# Substitutions in a minibinder against a GntR-type helix-turn-helix protein

The target was an HTH gntR-type domain-containing protein from Actinomycetes, possibly a single domain of it: MMEFDPTRPKWQQIADVIRQRIASGEYPARHLVSEVRLESEFGVARTTVRKATAELRDEGLIVTTRGMGSFVSDRNPPEGERQGAE

The starting design was a 74-residue minibinder: QEYNLSLEDQAFIILDQMKDLMEKYLEENLGFQENEDEDDDDYGGAQGFLDKSFRKYYPKKRKIILKILKKLNQ

Co-folded model of the target and the binder:
């Protein structure tokens, strides 16, 4: 269970964690982003998870496939080593 | 096509859809309204009850779904 900063909304902190997992490669392209799994992992309500995933979707980091769910986008800009060398 | 899903991923997809279906049924047929407040942990109403119930029983449901998926994968 992560430790939440009480001065910030939990959904923002959850989005930050997922964003970091995508950037580090822990969540690779096409990784499933399950609402039920996230609810269980973070101990939060579904609406809280949905706010976090909506933010990530607006940023283009995850994509929703009808009939299957949400997945890490193929075009995410990860913090992969040597990716940009720039 | 490029969703090379593990059995665990498939189980979670099914669980996500089951919860979504149950919420739609409650809303459409039993007159429940979704609680739109920004509860983080504990909240009342039908959605709060459903969230707590699903979290309590997820391990059993997941185990059953995995057993079925393993048989179908053979």
């Amino acid at each position: 269970m992560m430790e939440f900063d009480p001065t910030r909304p939990k959904w923002q902190q959850i989005a930050d964690v997922i964003r970091q997992r995508i950037a580090s490669g822990e969540y690779p392209a096409r990784h499933l982003v399950s609402e039920v799994r996230l609810e269980s992992e973070f101990g939060v309500a579904r609406t809280t998870v949905r706010k976090a995933t909506a933010e990530l979707r607006d940023e283009g980091l995850i994509v929703t496939t009808r009939g299957m769910g949400s997945f890490v986008s193929d075009r995410n800009p990860p913090e992969g080593e040597r990716q940009g060398a720039e | 096509q490029e969703y090379n899903l593990s059995l665990e991923d498939q189980a979670f997809i099914i669980l996500d859809q089951m919860k979504d279906l149950m919420e739609k049924y409650l809303e459409e047929n039993l007159g429940f309204q979704e609680n739109e407040d920004e509860d983080d942990d504990d909240y009342g109403g039908a959605q709060g009850f459903l969230d707590k119930s699903f979290r309590k029983y997820y391990p059993k449901k997941r185990k059953i779904i995995l057993k079925i998926l393993k048989k179908l994968n053979q």

The site on the target combined nonpolar side chains (L32, V36, M68, F71) with basic ones (K10, R37, R46, R50, K51) and the acidic E35 and E39. The binder met it with its N-terminal loop, two helices and the acidic loop between them. All structures and effects on binding described here were inferred by computation, and none was observed in an experiment. Each round made substitutions in the current lead, the best binder design up to that point.

## Helix 1 and the loops

Round 1 tried K19E/E38A. In helix 1, K19 had formed a salt bridge with target E39 and rested against target R46, while E38 in the loop had no steady partner. The variant was a better predicted binder and became the current lead. E19 lay against target V36, and the A38 backbone hydrogen-bonded to target K51. Removing a positive charge beside R46 may have helped, but neither substitution was tested alone.

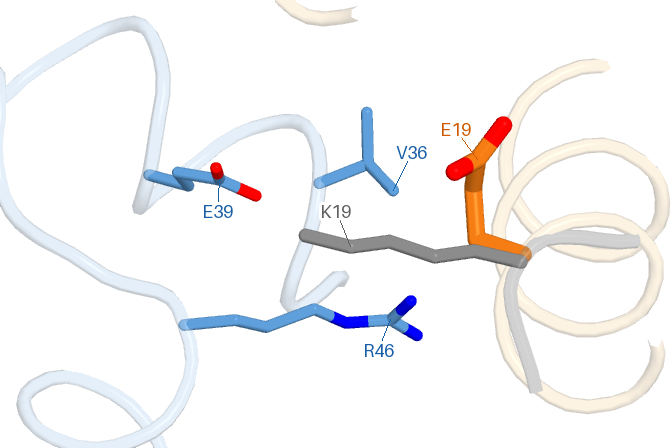
K19E with target V36, E39 and R46, showing the old side chain in gray, the new one in orange and target residues in blue. Here and below, any dashes link polar atoms that lie close in one sampled model; the discussion ignores those that don't recur across predictions.

Round 2 made Q1N at the binder's N-terminus, which had no lasting contact with the target. It scored level with the current lead and was not kept. The shorter amide found no partner either.

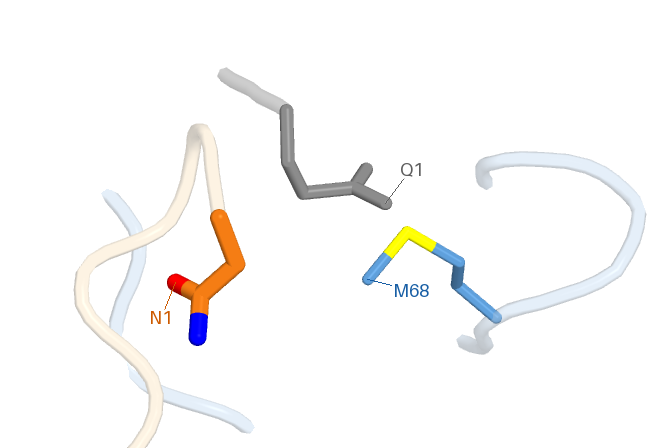
Q1N with target M68.

In round 3, E36P replaced a loop glutamate that also lacked a steady contact. The prediction hardly moved, and the lead stood. Proline made no contact, and the loop apparently tolerated its rigidity.

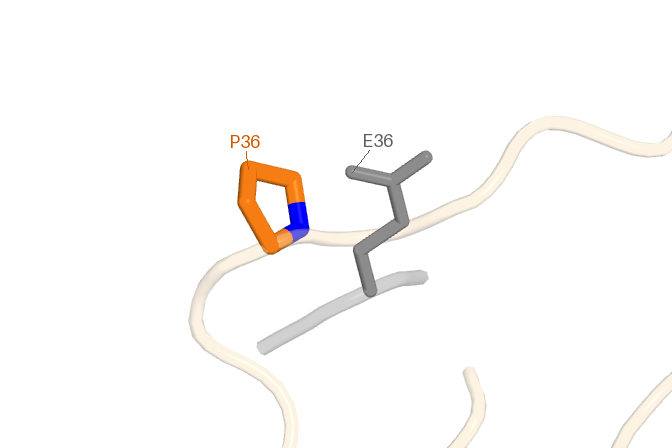
E36P, with the old binder laid onto the new pose and no target residue close enough to draw.

Round 4 introduced D40F where the loop aspartate had touched target K10. This was a poorer predicted binder. The ring settled against target R8 and P9, while binder D39 gained bonds to target K10 and K51. An acid probably suited this basic neighbourhood better, despite those additions.

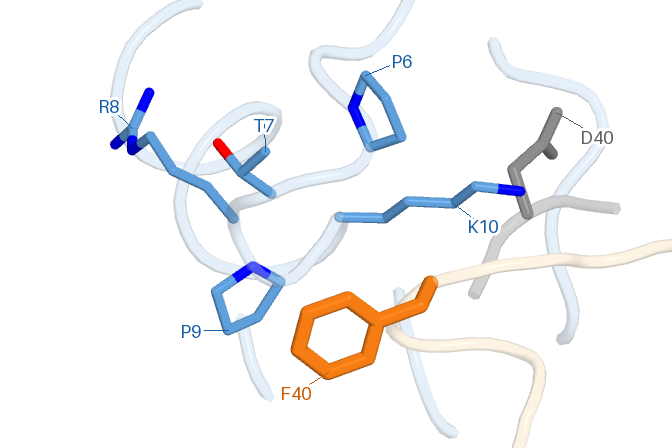
D40F with target R8, P9 and K10, the old binder laid onto the new pose.

## The helices around target V36 and R46

Round 5 combined L15V/Q47R. L15 in helix 1 had leaned on target V36, and Q47 in helix 2 had hydrogen-bonded to target T47. The pair scored far below the current lead. No reliable bound structure emerged, so lost nonpolar packing and repulsion from the target's arginines both remained possible causes.

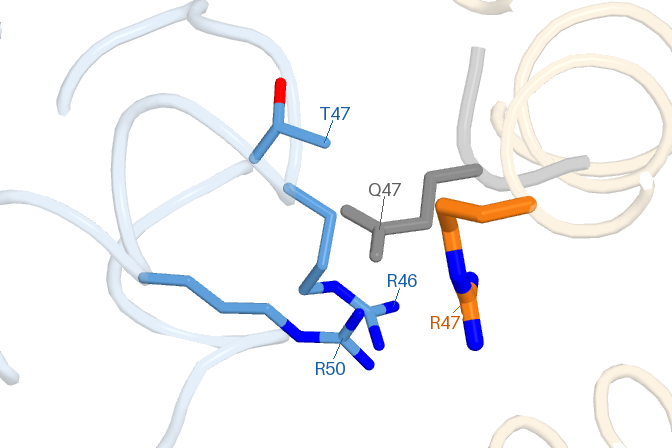
Q47R with target R46, T47 and R50.

Round 6, L15N/Y58L, changed two residues that covered target V36; Y58 had also touched and hydrogen-bonded to target E39. The result was a far poorer predicted binder, which could not be placed with confidence. Suspicion fell on the loss of L15, shared with round 5, although neither round isolated it.

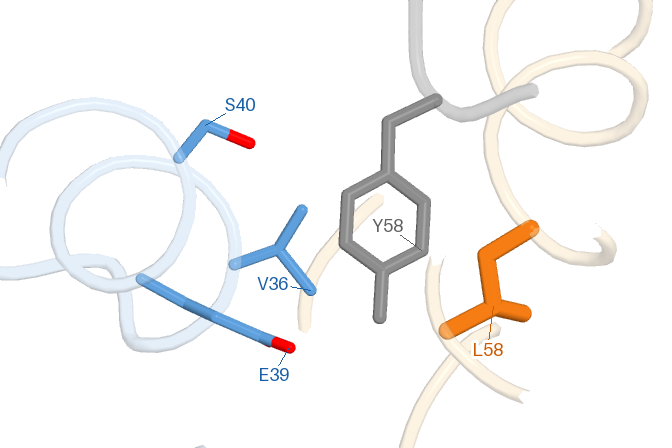
Y58L with target V36, E39 and S40, the variant laid onto the earlier design's pose.

Round 7 tested Y58I alone, at the same contact with target V36 and E39. It scored about the same as the current lead and was set aside. Isoleucine kept only the V36 contact, suggesting that the tyrosine's hydrogen bond was dispensable.

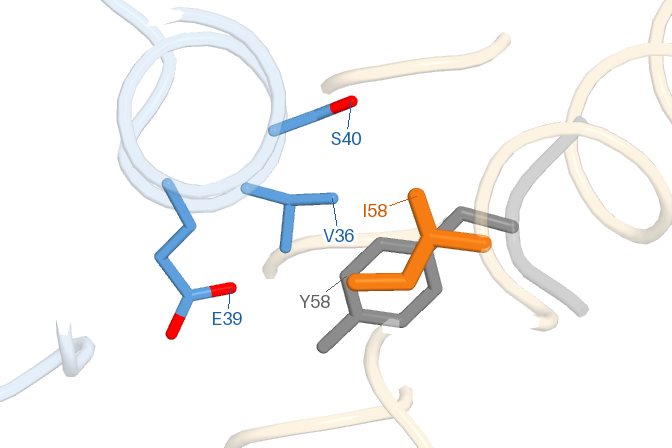
Y58I with target V36, E39 and S40.

In round 8, D20W replaced a helix 1 aspartate that sat near target E35 and formed salt bridges with target R46 and R50. The variant scored below the current lead. Tryptophan only grazed the arginines, and binder D16 and Q17 each lost a hydrogen bond. The charge pairing was probably worth more than any relief from repulsion by E35.

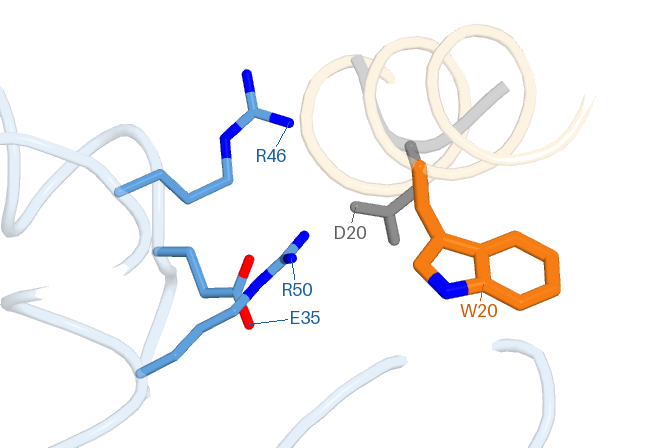
D20W with target E35, R46 and R50.

## Target G67 and the edges of the site

Round 9 made Q17E in helix 1, where the glutamine had hydrogen-bonded to the backbone of target G67. A poorer predicted binder resulted. E17 held no steady contact, plausibly because a carboxylate cannot donate a hydrogen bond to a backbone carbonyl as an amide can.

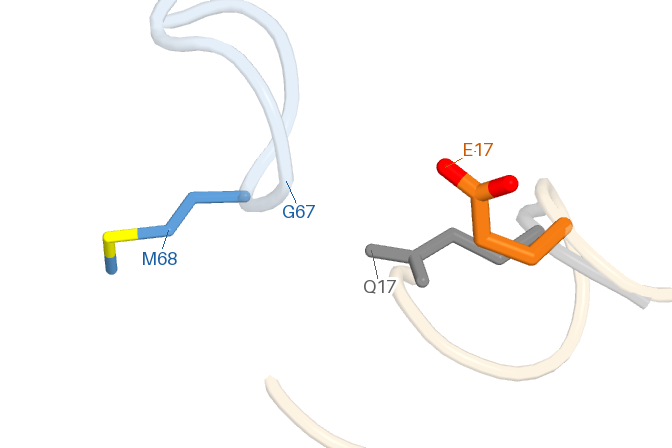
Q17E with target G67 and M68.

Round 10 shortened an unengaged loop glutamate with E36D. Predicted binding was essentially unchanged, so the lead stayed. The aspartate kept the charge and likewise had no regular partner.

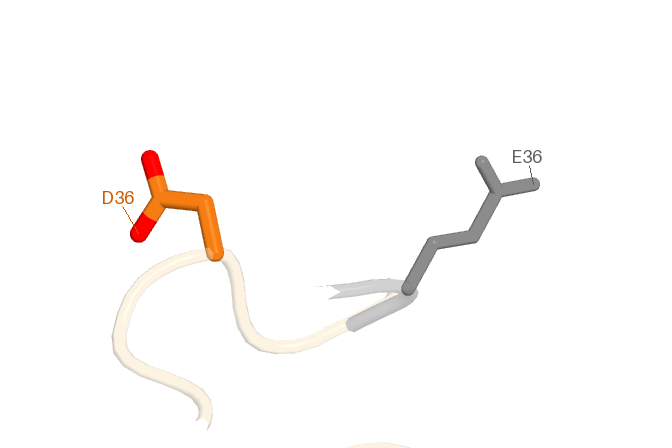
E36D, with the old binder laid onto the new pose and no target residue within drawing range.

Round 11 paired Y3R/Q17W. In the N-terminal loop, Y3 had nestled against target R30, T65 and F71 and hydrogen-bonded to T65, while Q17 held the backbone of target G67. The design scored below the current lead, and its placement was uncertain. Either the loss of the aromatic ring or the loss of the amide could have been responsible.

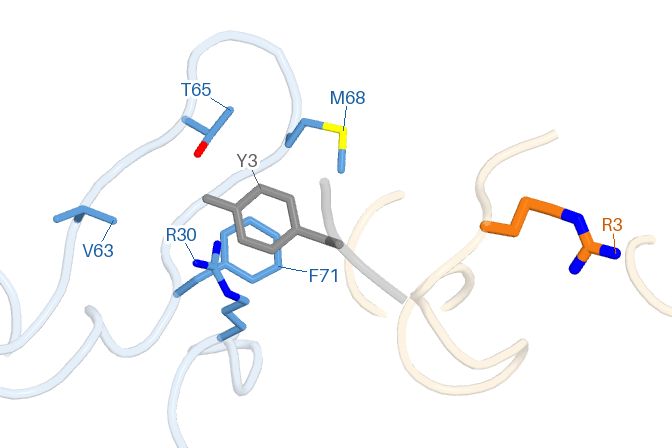
Y3R with target R30, T65 and F71, the variant laid onto the earlier design's pose.

Round 12 altered two loop positions with E2D/E34R. E2 had brushed target R30, and E34 had no persistent contact. The variant scored on a par with the current lead and was not adopted. The D2 backbone hydrogen-bonded to target R30, and R34 lay against target R46, close to the like charge of R50. Binder D41 lost its salt bridge to target K10, so gains and losses may have cancelled.

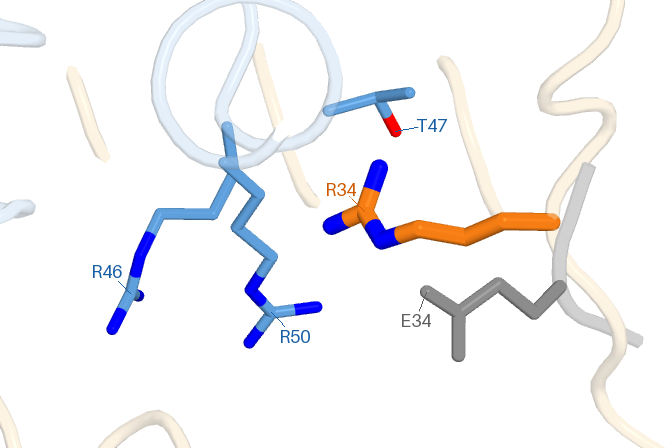
E34R with target R46, T47 and R50.

In round 13, Q47W replaced the helix 2 glutamine bonded to target T47. It was neither a better nor a poorer predicted binder, and the lead was retained. Tryptophan made no stable contact. The original bond may have mattered little, or new polar contacts elsewhere may have compensated.

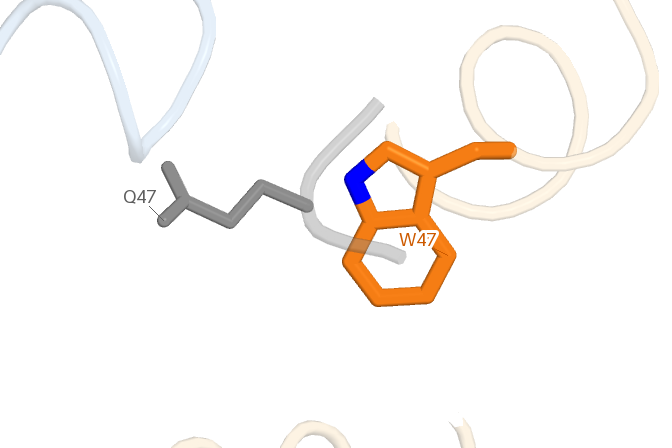
Q47W, with the old binder laid onto the new pose and no target residue near enough to show.

## The target's arginines and the loop at G43

Round 14 placed F12D in helix 1, where the phenylalanine had lain across target S34 and R37. It scored above the current lead and took its place. D12 touched target V36 and formed a salt bridge with target R37, which also paired with binder D9. That arginine seemed better served by opposite charges than by an aromatic ring.

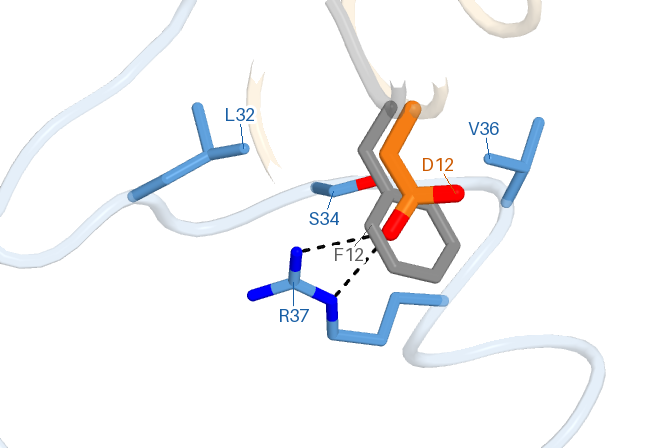
F12D with target L32, S34, V36 and R37.

Round 15 tried E34D/Y43D in the acidic loop. By then E34 touched target T47 and formed a salt bridge with target R50, while Y43 skimmed target A45 and T47. The pair scored about even with the current lead and was dropped. D34 scarcely reached its partners and D43 had none, suggesting that the old contacts contributed little.

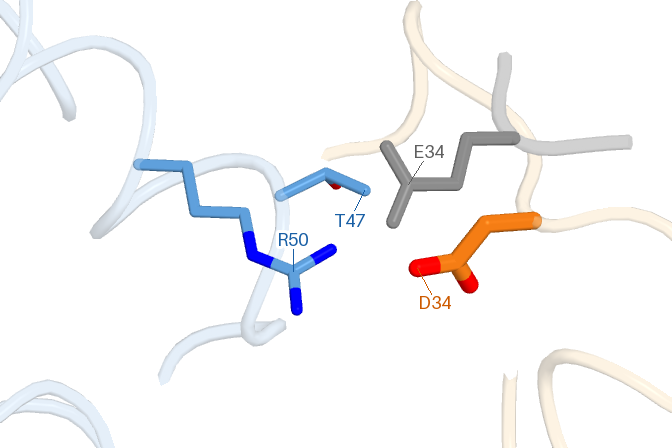
E34D with target T47 and R50.

Round 16 made E23Y, at a helix 1 glutamate then paired with target R50. This was a far better predicted binder, and it became the current lead. Y23 rested against target R46, which also gained a salt bridge from binder E34 and a hydrogen bond to its backbone from binder D51. Binder D40 paired with target K10. A cation–π interaction between ring and arginine, together with these surrounding contacts, could explain the gain.

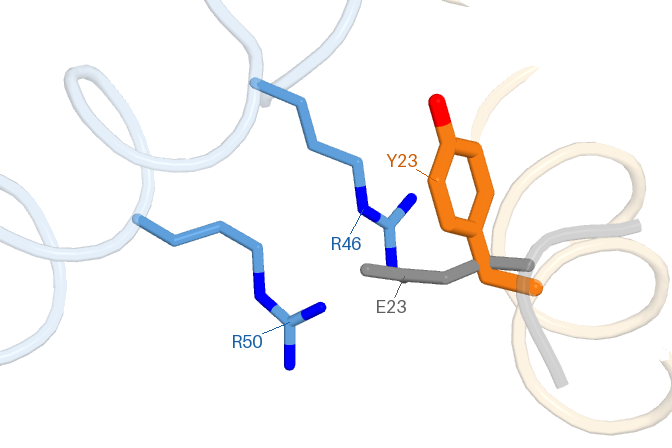
E23Y with target R46 and R50.

In round 17, R55I replaced a helix 2 arginine that hydrogen-bonded to the backbone of target G43. The variant scored below the current lead. Isoleucine touched target E39 and G43, but its side chain could not form that bond, and binder D40 lost its salt bridge to target K10. Nonpolar contact was probably an inadequate replacement at this polar spot.

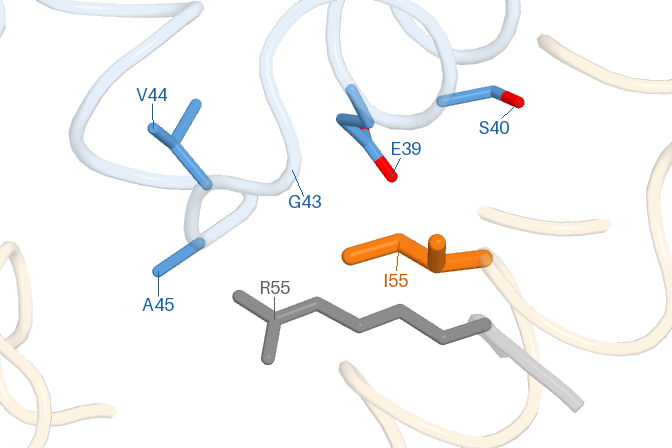
R55I with target E39, S40, G43, V44 and A45.

## The whole interface

The best design came from round 16, carried F12D/K19E/E23Y/E38A, and was a far better predicted binder than the start, with a confidently modelled interface: QEYNLSLEDQADIILDQMEDLMYKYLEENLGFQENEDADDDDYGGAQGFLDKSFRKYYPKKRKIILKILKKLNQ

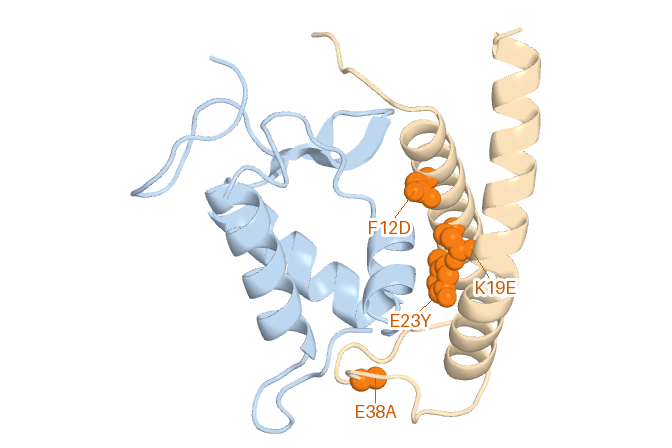
The final complex, with the target in pale blue, the binder in pale orange and side chains that differ from the start as orange spheres.

The predictions favored a binder whose helix 1 matched the target's arginines individually: an acid at position 12 for target R37, and an acid at 20 with a tyrosine at 23 for target R46. Placement mattered more than overall charge, since exchanging an acid for an aromatic helped at binder position 23 but hurt at 20 and 40. K19E and E38A were favored as a pair, with their separate contributions unknown.

The models also favored hydrogen-bond donors at binder positions 17 and 55, facing the backbone of target G67 and G43, and an acid at 40 near target K10. Binder Y3 and L15 looked worth preserving, although both were changed only alongside other residues and L15 was not among the final contacts. In the final model, binder D16 hydrogen-bonded to target S34 and the nearby backbone, while binder L5, I13 and F54 covered target F71, L32 and V36, respectively; none of these four was varied.

Binder positions 1, 2, 34, 36 and 43 tolerated the substitutions tried, as did 47 with tryptophan and 58 with isoleucine. The predictions argued against bulky rings in place of the acids at 20 and 40, against side chains unable to donate a hydrogen bond at 17 and 55 and, more tentatively, against a smaller or polar residue at 15.